Student: The target is an ArpU family transcriptional regulator: MVLDEIETARRAYYFLKSYKSLHTLAERKNERGAFKDKAVELVTEIEAYRDNLDEVKREIFANLFTKKPKETKKLCDLYKVLCVDKIEYRHLKTEILLDFAKSYRKGALLVYKT

The starting nanobody, numbered sequentially along its chain, is: EVQLVESGGGLVKPGGSLRLSCAASGRFFRLYSMAWFRQAPGKEREFVSAITTDGSTEYADSVKGRFTISRDNAKNSLYLQMNSLRAEDTAVYYCAALFGITYIDDPEFYDYWGQGTLVTVSS

Here is the predicted structure of the unmutated complex.
């Protein structure tokens, strides 16, 4: 089985983009039920992954997925803080997405070719 | 993209010592967990030792107390000091890199590999 890195990174990206909606649902104080419980579970798992990352990886991951809008850096500012160019950033972003896909629930987000 | 090149292998008598080195390319070496694996003839590749980005180390039970892993981020280098060598340590030793810290003892999760360096422990 050969890993499809493009589709794996895409699946991880779209899953992680749901964090903000899940976080909003998880924070609702007046709600109970399966949807809220699931949101809390998923948010907890995503935040645990983020919090185990080293500083550079955590800054990229958080800026993409978990920062509040007022805390989000524009890419030009992020490049300066990280001392990377656009090509290097794209490489690190891809590596983070693939690592998340491998780590999340023992590879539940991995996509294989054929 | 990381290229890894091992060196330092050779022939040594039982009880002897060797120091393996692994040179890595690229400016992001410090972001990778690094490991040594080995493969004896007719056997599967097995975990030897790993060192994470924060310097935490892990060793296979068979080498604890005899082998020491270390890294030098300024030189993009990984090292394995092997002491009290035994015949069962004879293998090709591989340097490997993982962008992450989970499953550091599982060769299937490592993204980049060197070509290997042969260590022979024989009388």
């Amino acid at each position: 089985m050969v890993l499809d890195e493009i589709e794996t990174a895409r699946r991880a990206y779209y899953f992680l983009k749901s964090y903000k909606s899940l976080h909003t649902l998880a924070e609702r104080k007046n709600e109970r039920g399966a949807f809220k419980d699931k949101a809390v579970e998923l948010v907890t798992e995503i935040e645990a992954y983020r919090d185990n990352l080293d500083e550079v990886k955590r800054e990229i991951f958080a800026n993409l997925f978990t920062k509040k809008p007022k805390e989000t850096k524009k890419l030009c500012d992020l490049y300066k803080v990280l001392c990377v160019d656009k090509i290097e950033y794209r490489h690190l972003k891809t590596e983070i997405l693939l690592d998340f896909a491998k780590s999340y629930r023992k590879g539940a987000l991995l996509v294989y070719k054929t | 993209e990381v290229q890894l090149v091992e060196s330092g292998g050779g022939l040594v008598k039982p009880g002897g010592s060797l120091r393996l080195s692994c040179a890595a390319s690229g400016r992001f070496f410090r972001l990778y967990s690094m490991a040594w694996f080995r493969q004896a003839p007719g056997k599967e590749r097995e975990f030897v030792s790993a060192i994470t980005t924060d310097g935490s180390t892990e060793y296979a039970d068979s080498v604890k107390g005899r082998f020491t892993i270390s890294r030098d981020n300024a030189k993009n280098s990984l090292y394995l000091q092997m002491n009290s060598l035994r015949a069962e340590d004879t293998a090709v030793y591989y340097c490997a890199a993982l962008f992450g810290i989970t499953y550091i003892d599982d060769p299937e999760f490592y993204d980049y590999w060197g070509q290997g360096t042969l260590v022979t422990v024989s009388s």

What is the site like?

Tutor: It is mostly helical. The target offers charged side chains such as K57, E88, E95 and D99, nonpolar ones such as L92 and I96, and loop residues at 53–54 and 83–85. All structures and binding effects here are computed rather than measured. Each candidate is compared with the best design so far, the template.

Student: What does F28Y do in CDR1?

Tutor: It is predicted to bind worse. It adds a hydroxyl, but neither version has a reliable placement on the target, so contacts cannot explain why.

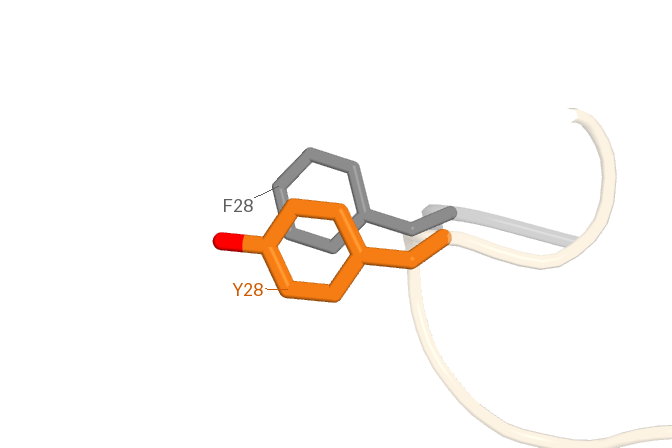
F28Y, with the old binder laid onto the new pose and no target residue near enough to draw; close-ups show old side chains gray, new ones orange and target residues blue. In every panel, a dashed line is a polar contact in that particular model; the description keeps to bonds found in a majority of the models.

Student: And R27H in CDR1 with T102L in CDR3?

Tutor: Predicted binding is weaker. The binding geometry remains uncertain, leaving no structural explanation.

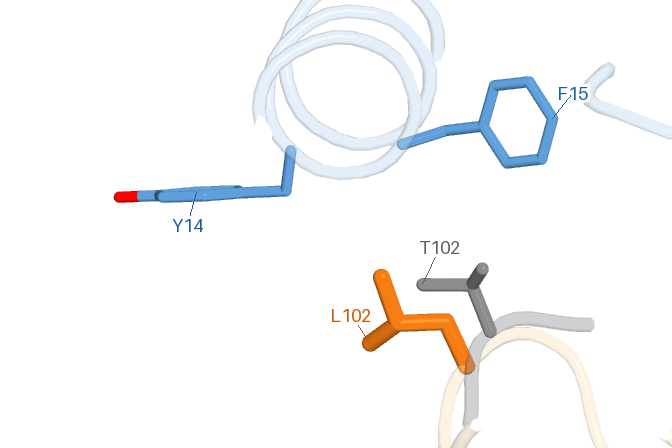
T102L with target Y14 and F15, the old binder laid onto the new pose.

Student: What about R27K with Y103A and Y112S in CDR3?

Tutor: Together they are computed to be unfavorable. Two aromatic rings go, but there are no trustworthy contacts to interpret. The starting design remains the template.

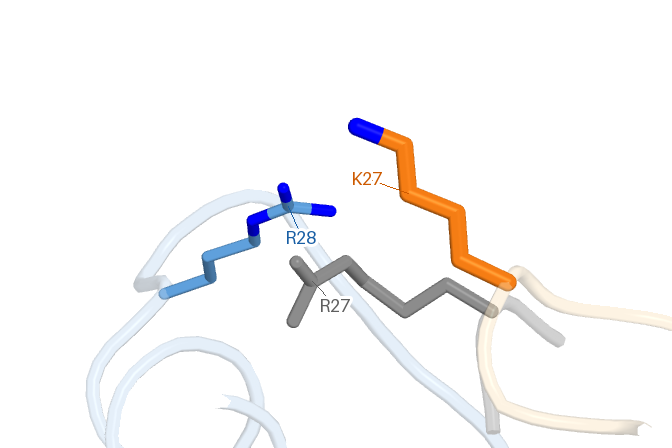
R27K with target R28, the old binder laid onto the new pose.

Student: And R27K with D111T in CDR3?

Tutor: Predicted affinity rises, and this becomes the template. A credible pose emerges, with binder K27 hydrogen-bonding to the target's C83 backbone and lying against E88 in a salt bridge. Binder T111 only grazes target K102. Removing a negative charge may suit this acidic site, but neither mutation is tested alone.

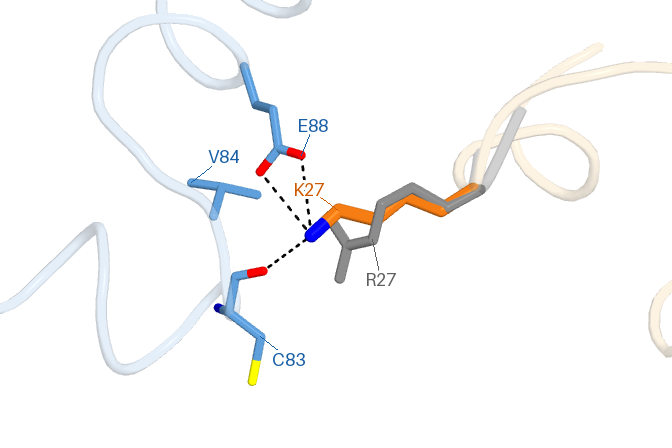
R27K with target C83, V84 and E88.

Student: How do I101H, F109W and T111W fare in CDR3?

Tutor: They are expected to hurt. In the template, binder F109 rests against target K102, while I101 and T111 skim the target's N52 and K102, respectively. The candidate cannot be placed reliably, perhaps because the larger rings are hard to accommodate.

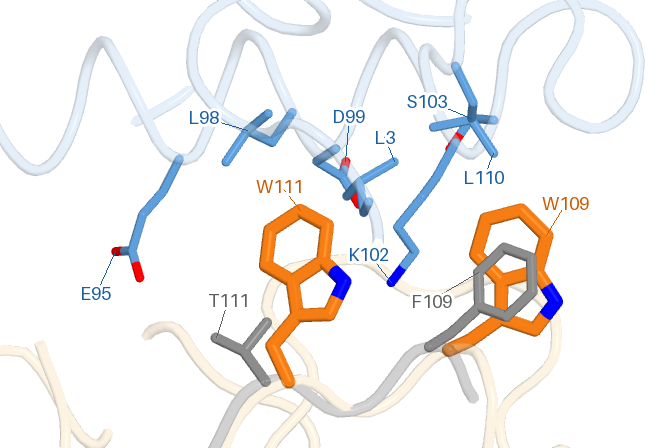
T111W and F109W with target L3, E95, L98, D99, K102, S103 and L110.

Student: What does G100R do in CDR3?

Tutor: It is predicted to bind better and is carried forward. Glycine scarcely meets target K57 and D99, whereas arginine forms a salt bridge with D99, hydrogen-bonds to S103 and packs against N52. Its reach and positive charge probably suit this polar patch.

The pose also shifts. Binder R30 takes over the salt bridge to target E88 from K27 and bonds to the target's C83 backbone, while binder F28 trades target V84 and L92 for H91.

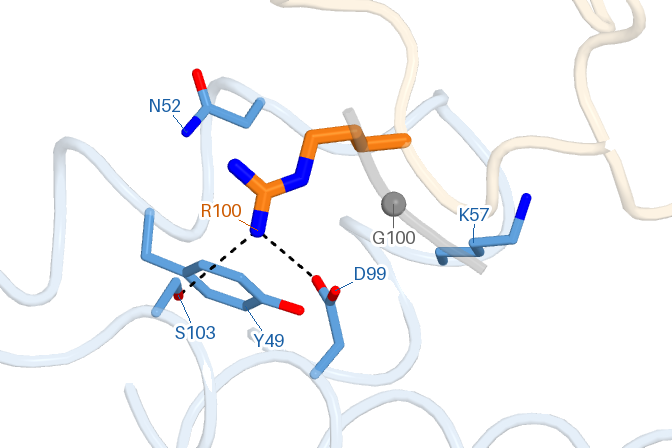
G100R with target Y49, N52, K57, D99 and S103.

Student: What about Y32L, T53V and F99Y, one in each CDR?

Tutor: Predicted binding is far weaker. In the template, Y32 hydrogen-bonds to target H91 and E95, and T53 to target D54. Binder F99 packs among target L53, K57, L92, E95, I96 and D99, its backbone bonding to K57. The candidate has no dependable pose. Removing two bonding hydroxyls or adding one in close quarters could each be responsible.

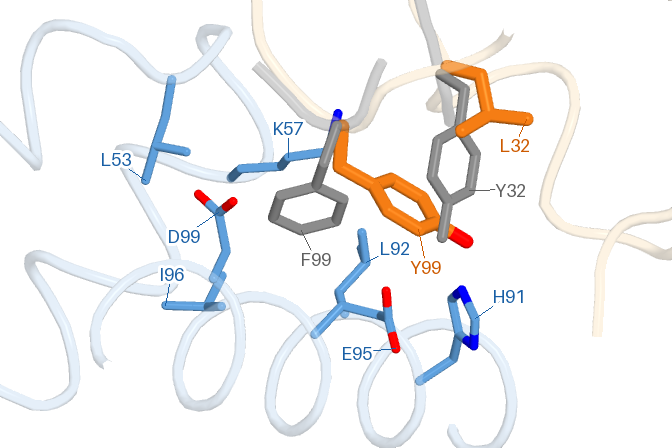
F99Y and Y32L laid onto the earlier pose, with target L53, K57, H91, L92, E95, I96 and D99.

Student: And Y32I, F99G and Y103T?

Tutor: Predicted affinity falls sharply, and the placement becomes uncertain. Binder Y103 only brushes target N52, so losing the binder's Y32 hydrogen bonds and F99 packing seems the likelier cause.

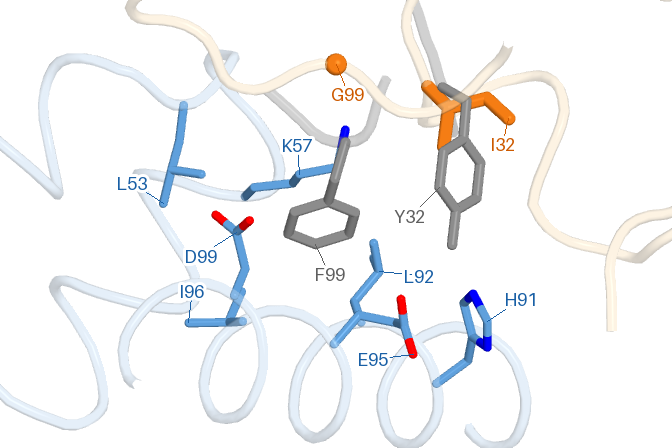
F99G and Y32I laid onto the earlier pose, with target L53, K57, H91, L92, E95, I96 and D99.

Student: How does T53R with T102L fare?

Tutor: The pair is computed to be strongly unfavorable. Binder T53 hydrogen-bonds to target D54, and binder T102 both bonds to and rests on target N52. With both replaced, no convincing pose remains. Arginine might seem a match for D54, but may be too long or repelled by target K57, and leucine's side chain cannot hydrogen-bond.

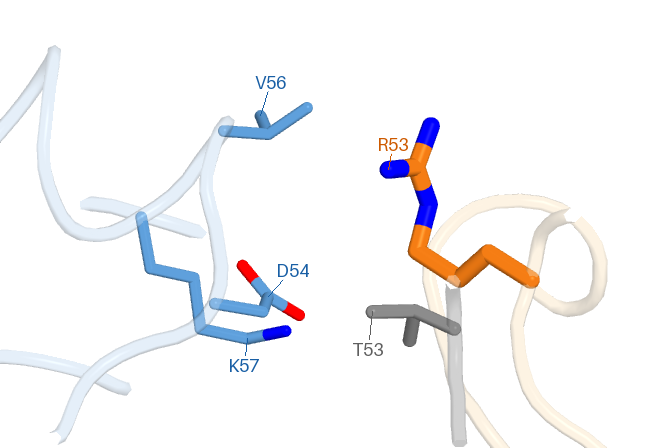
T53R with target D54, V56 and K57.

Student: What does L31Y do in CDR1?

Tutor: Predicted binding is essentially unchanged, so the template stays. Like leucine, tyrosine touches target L92 and bonds through its backbone to K57. It adds packing and a hydrogen bond with target E88. However, binder F99 and I101 lose contact with target L53, and I101 loses its backbone bond to target N52, which may cancel the gain.

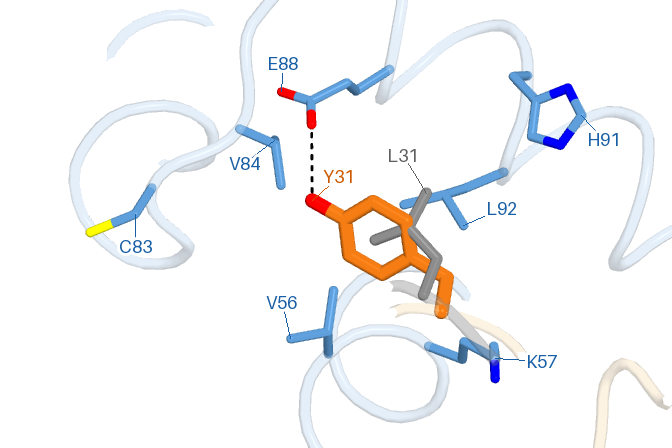
L31Y with target V56, K57, C83, V84, E88, H91 and L92.

Student: And L31F?

Tutor: This is expected to help, and it joins the template. Phenylalanine keeps the contacts with target K57 and L92 and adds packing against V84 and E88. A plain ring seems to fill this partly nonpolar patch without the losses that accompany tyrosine.

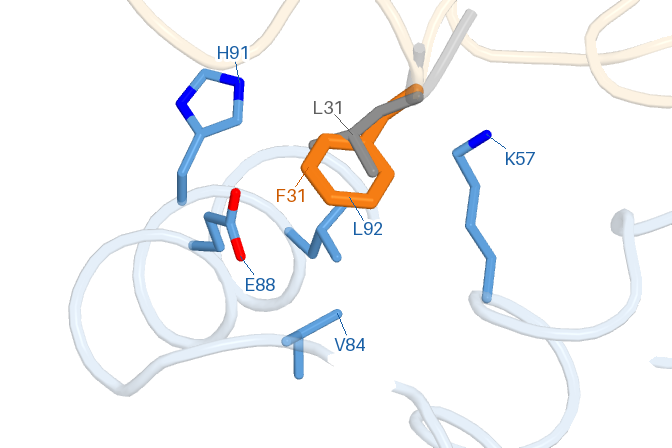
L31F with target K57, V84, E88, H91 and L92.

Student: What about R30T next door?

Tutor: It is predicted to bind worse. Arginine pairs with target E88 and hydrogen-bonds to the C83 backbone, while threonine makes no lasting contact. It presumably lacks both the reach and the charge.

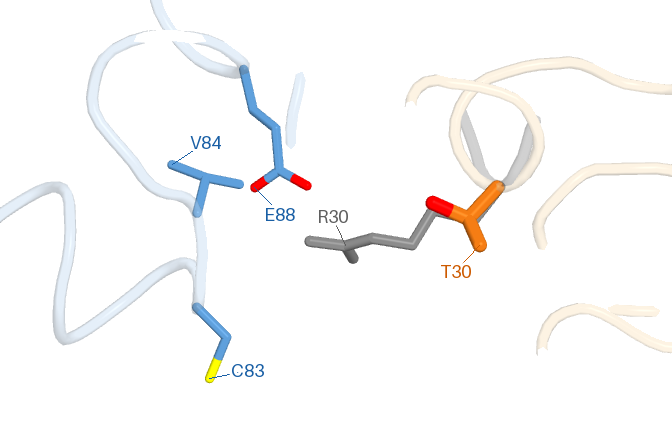
R30T with target C83, V84 and E88.

Student: How do F28Y, F99L and Y103N fare?

Tutor: Predicted binding is stronger, making this the template. Binder Y28 keeps target E88 and H91 but lets go of I87. Binder L99 loses target L92 but retains the backbone bond to K57 and packing with K57, E95, I96 and D99. Binder N103 grazes target N52, where tyrosine had no stable contact in the preceding template.

Elsewhere, binder Y112 gains packing and a hydrogen bond with target E95, which may explain the improvement. No single mutation can take the credit, and F28Y alone is computed to be unfavorable in the starting design.

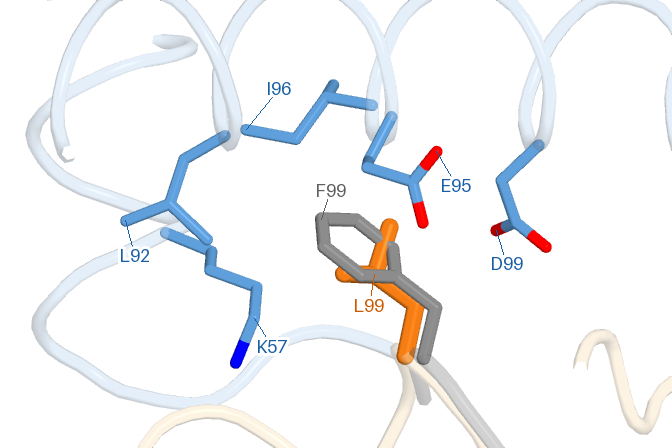
F99L with target K57, L92, E95, I96 and D99.

Student: What does I101G do?

Tutor: Predicted affinity falls steeply. Isoleucine lies against target L53 and D54 and makes a backbone-to-backbone hydrogen bond with N52, while glycine merely skims N52 and D54. Binder R100 also loses its packing against target N52, and binder T102 its bond there. The isoleucine probably holds this stretch of CDR3 in position, so even a backbone bond can depend on a side chain.

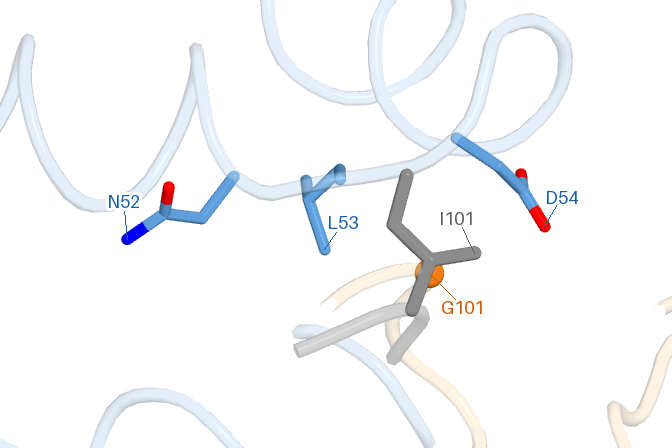
I101G with target N52, L53 and D54.

Student: And F31V with R100G?

Tutor: They are expected to hurt badly, and the pose is no longer reliable. The binder gives up the ring covering target V84, E88 and L92, along with the arginine engaging target N52, D99 and S103. Each of those residues improves predicted binding when introduced alone, so both losses plausibly matter.

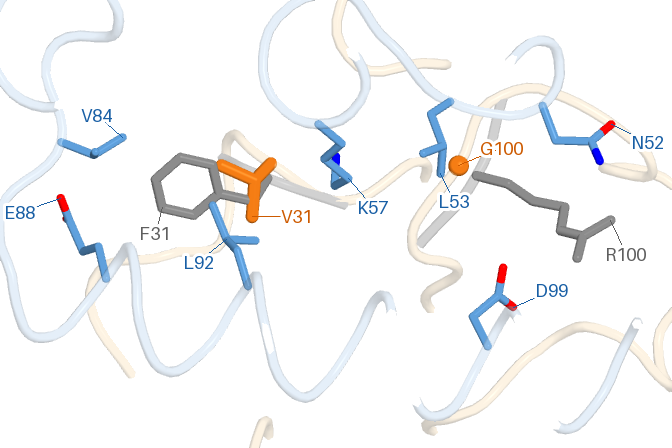
F31V and R100G laid onto the earlier pose, with target N52, L53, K57, V84, E88, L92 and D99.

Student: What about Y28S with L99V?

Tutor: This candidate is predicted to bind far worse. Binder Y28 packs against target E88 and H91, but serine hardly reaches H91. Binder V99 still meets target K57, E95 and D99, yet loses I96 and the backbone bond to K57. Both replacements may be too short, though their effects cannot be separated.

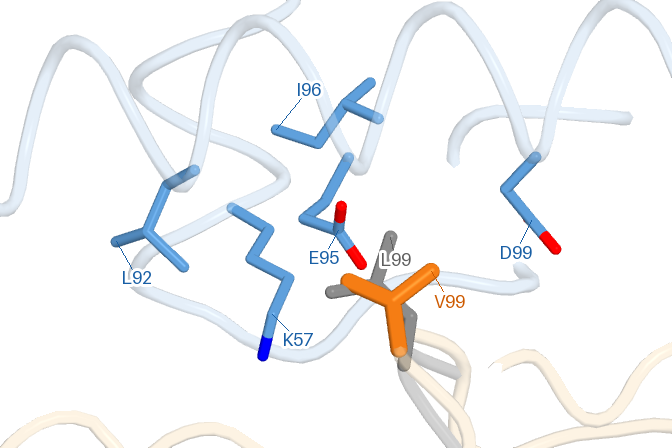
L99V with target K57, L92, E95, I96 and D99.

Student: And F31W?

Tutor: It is computed to be highly unfavorable. Tryptophan keeps target V84, L92 and the bond to K57, but exchanges E88 for V56. Binder K27 loses its packing with target E88 and the salt bridge it makes to D85 in the template, and binder R30 loses its bond to target C83. The larger ring probably displaces its CDR1 neighbors.

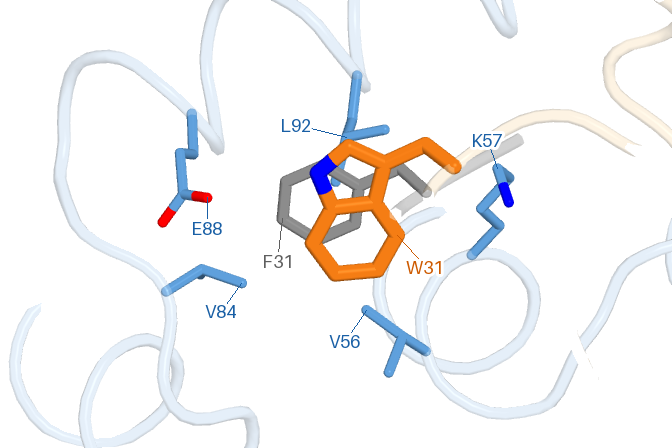
F31W with target V56, K57, V84, E88 and L92.

Student: Which design is best overall?

Tutor: The template carrying R27K, F28Y, L31F, F99L, G100R, Y103N and D111T. It is predicted to bind far better than the start, with a confidently modelled interface.

Its sequence is: EVQLVESGGGLVKPGGSLRLSCAASGKYFRFYSMAWFRQAPGKEREFVSAITTDGSTEYADSVKGRFTISRDNAKNSLYLQMNSLRAEDTAVYYCAALLRITNIDDPEFYTYWGQGTLVTVSS

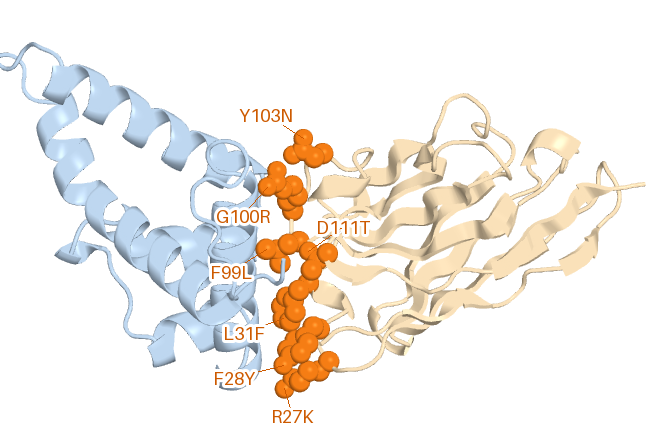
The whole final complex, target pale blue and binder pale orange, with side chains that differ from the start as orange spheres.

Student: So what does this target want from a binder?

Tutor: The predictions favor positive charges facing its acidic residues: binder K27 at target D85, R30 at E88 and R100 at D99. They also favor nonpolar side chains of fitting size, with binder F31 against target V84 and L92, L99 against I96, and I101 against L53. The binder's Y28 ring rests on target H91. Hydroxyl-bearing residues supply hydrogen bonds, from binder Y32 to target H91 and E95, Y112 to E95, T53 to D54 and T102 to N52.

In the binder, the predictions argue against tryptophan at 31, threonine at 30 and glycine at 101. Less certainly, since those mutations come in groups, they disfavor very short side chains at 28 and 99 and removing the hydroxyls at 32, 53 and 102.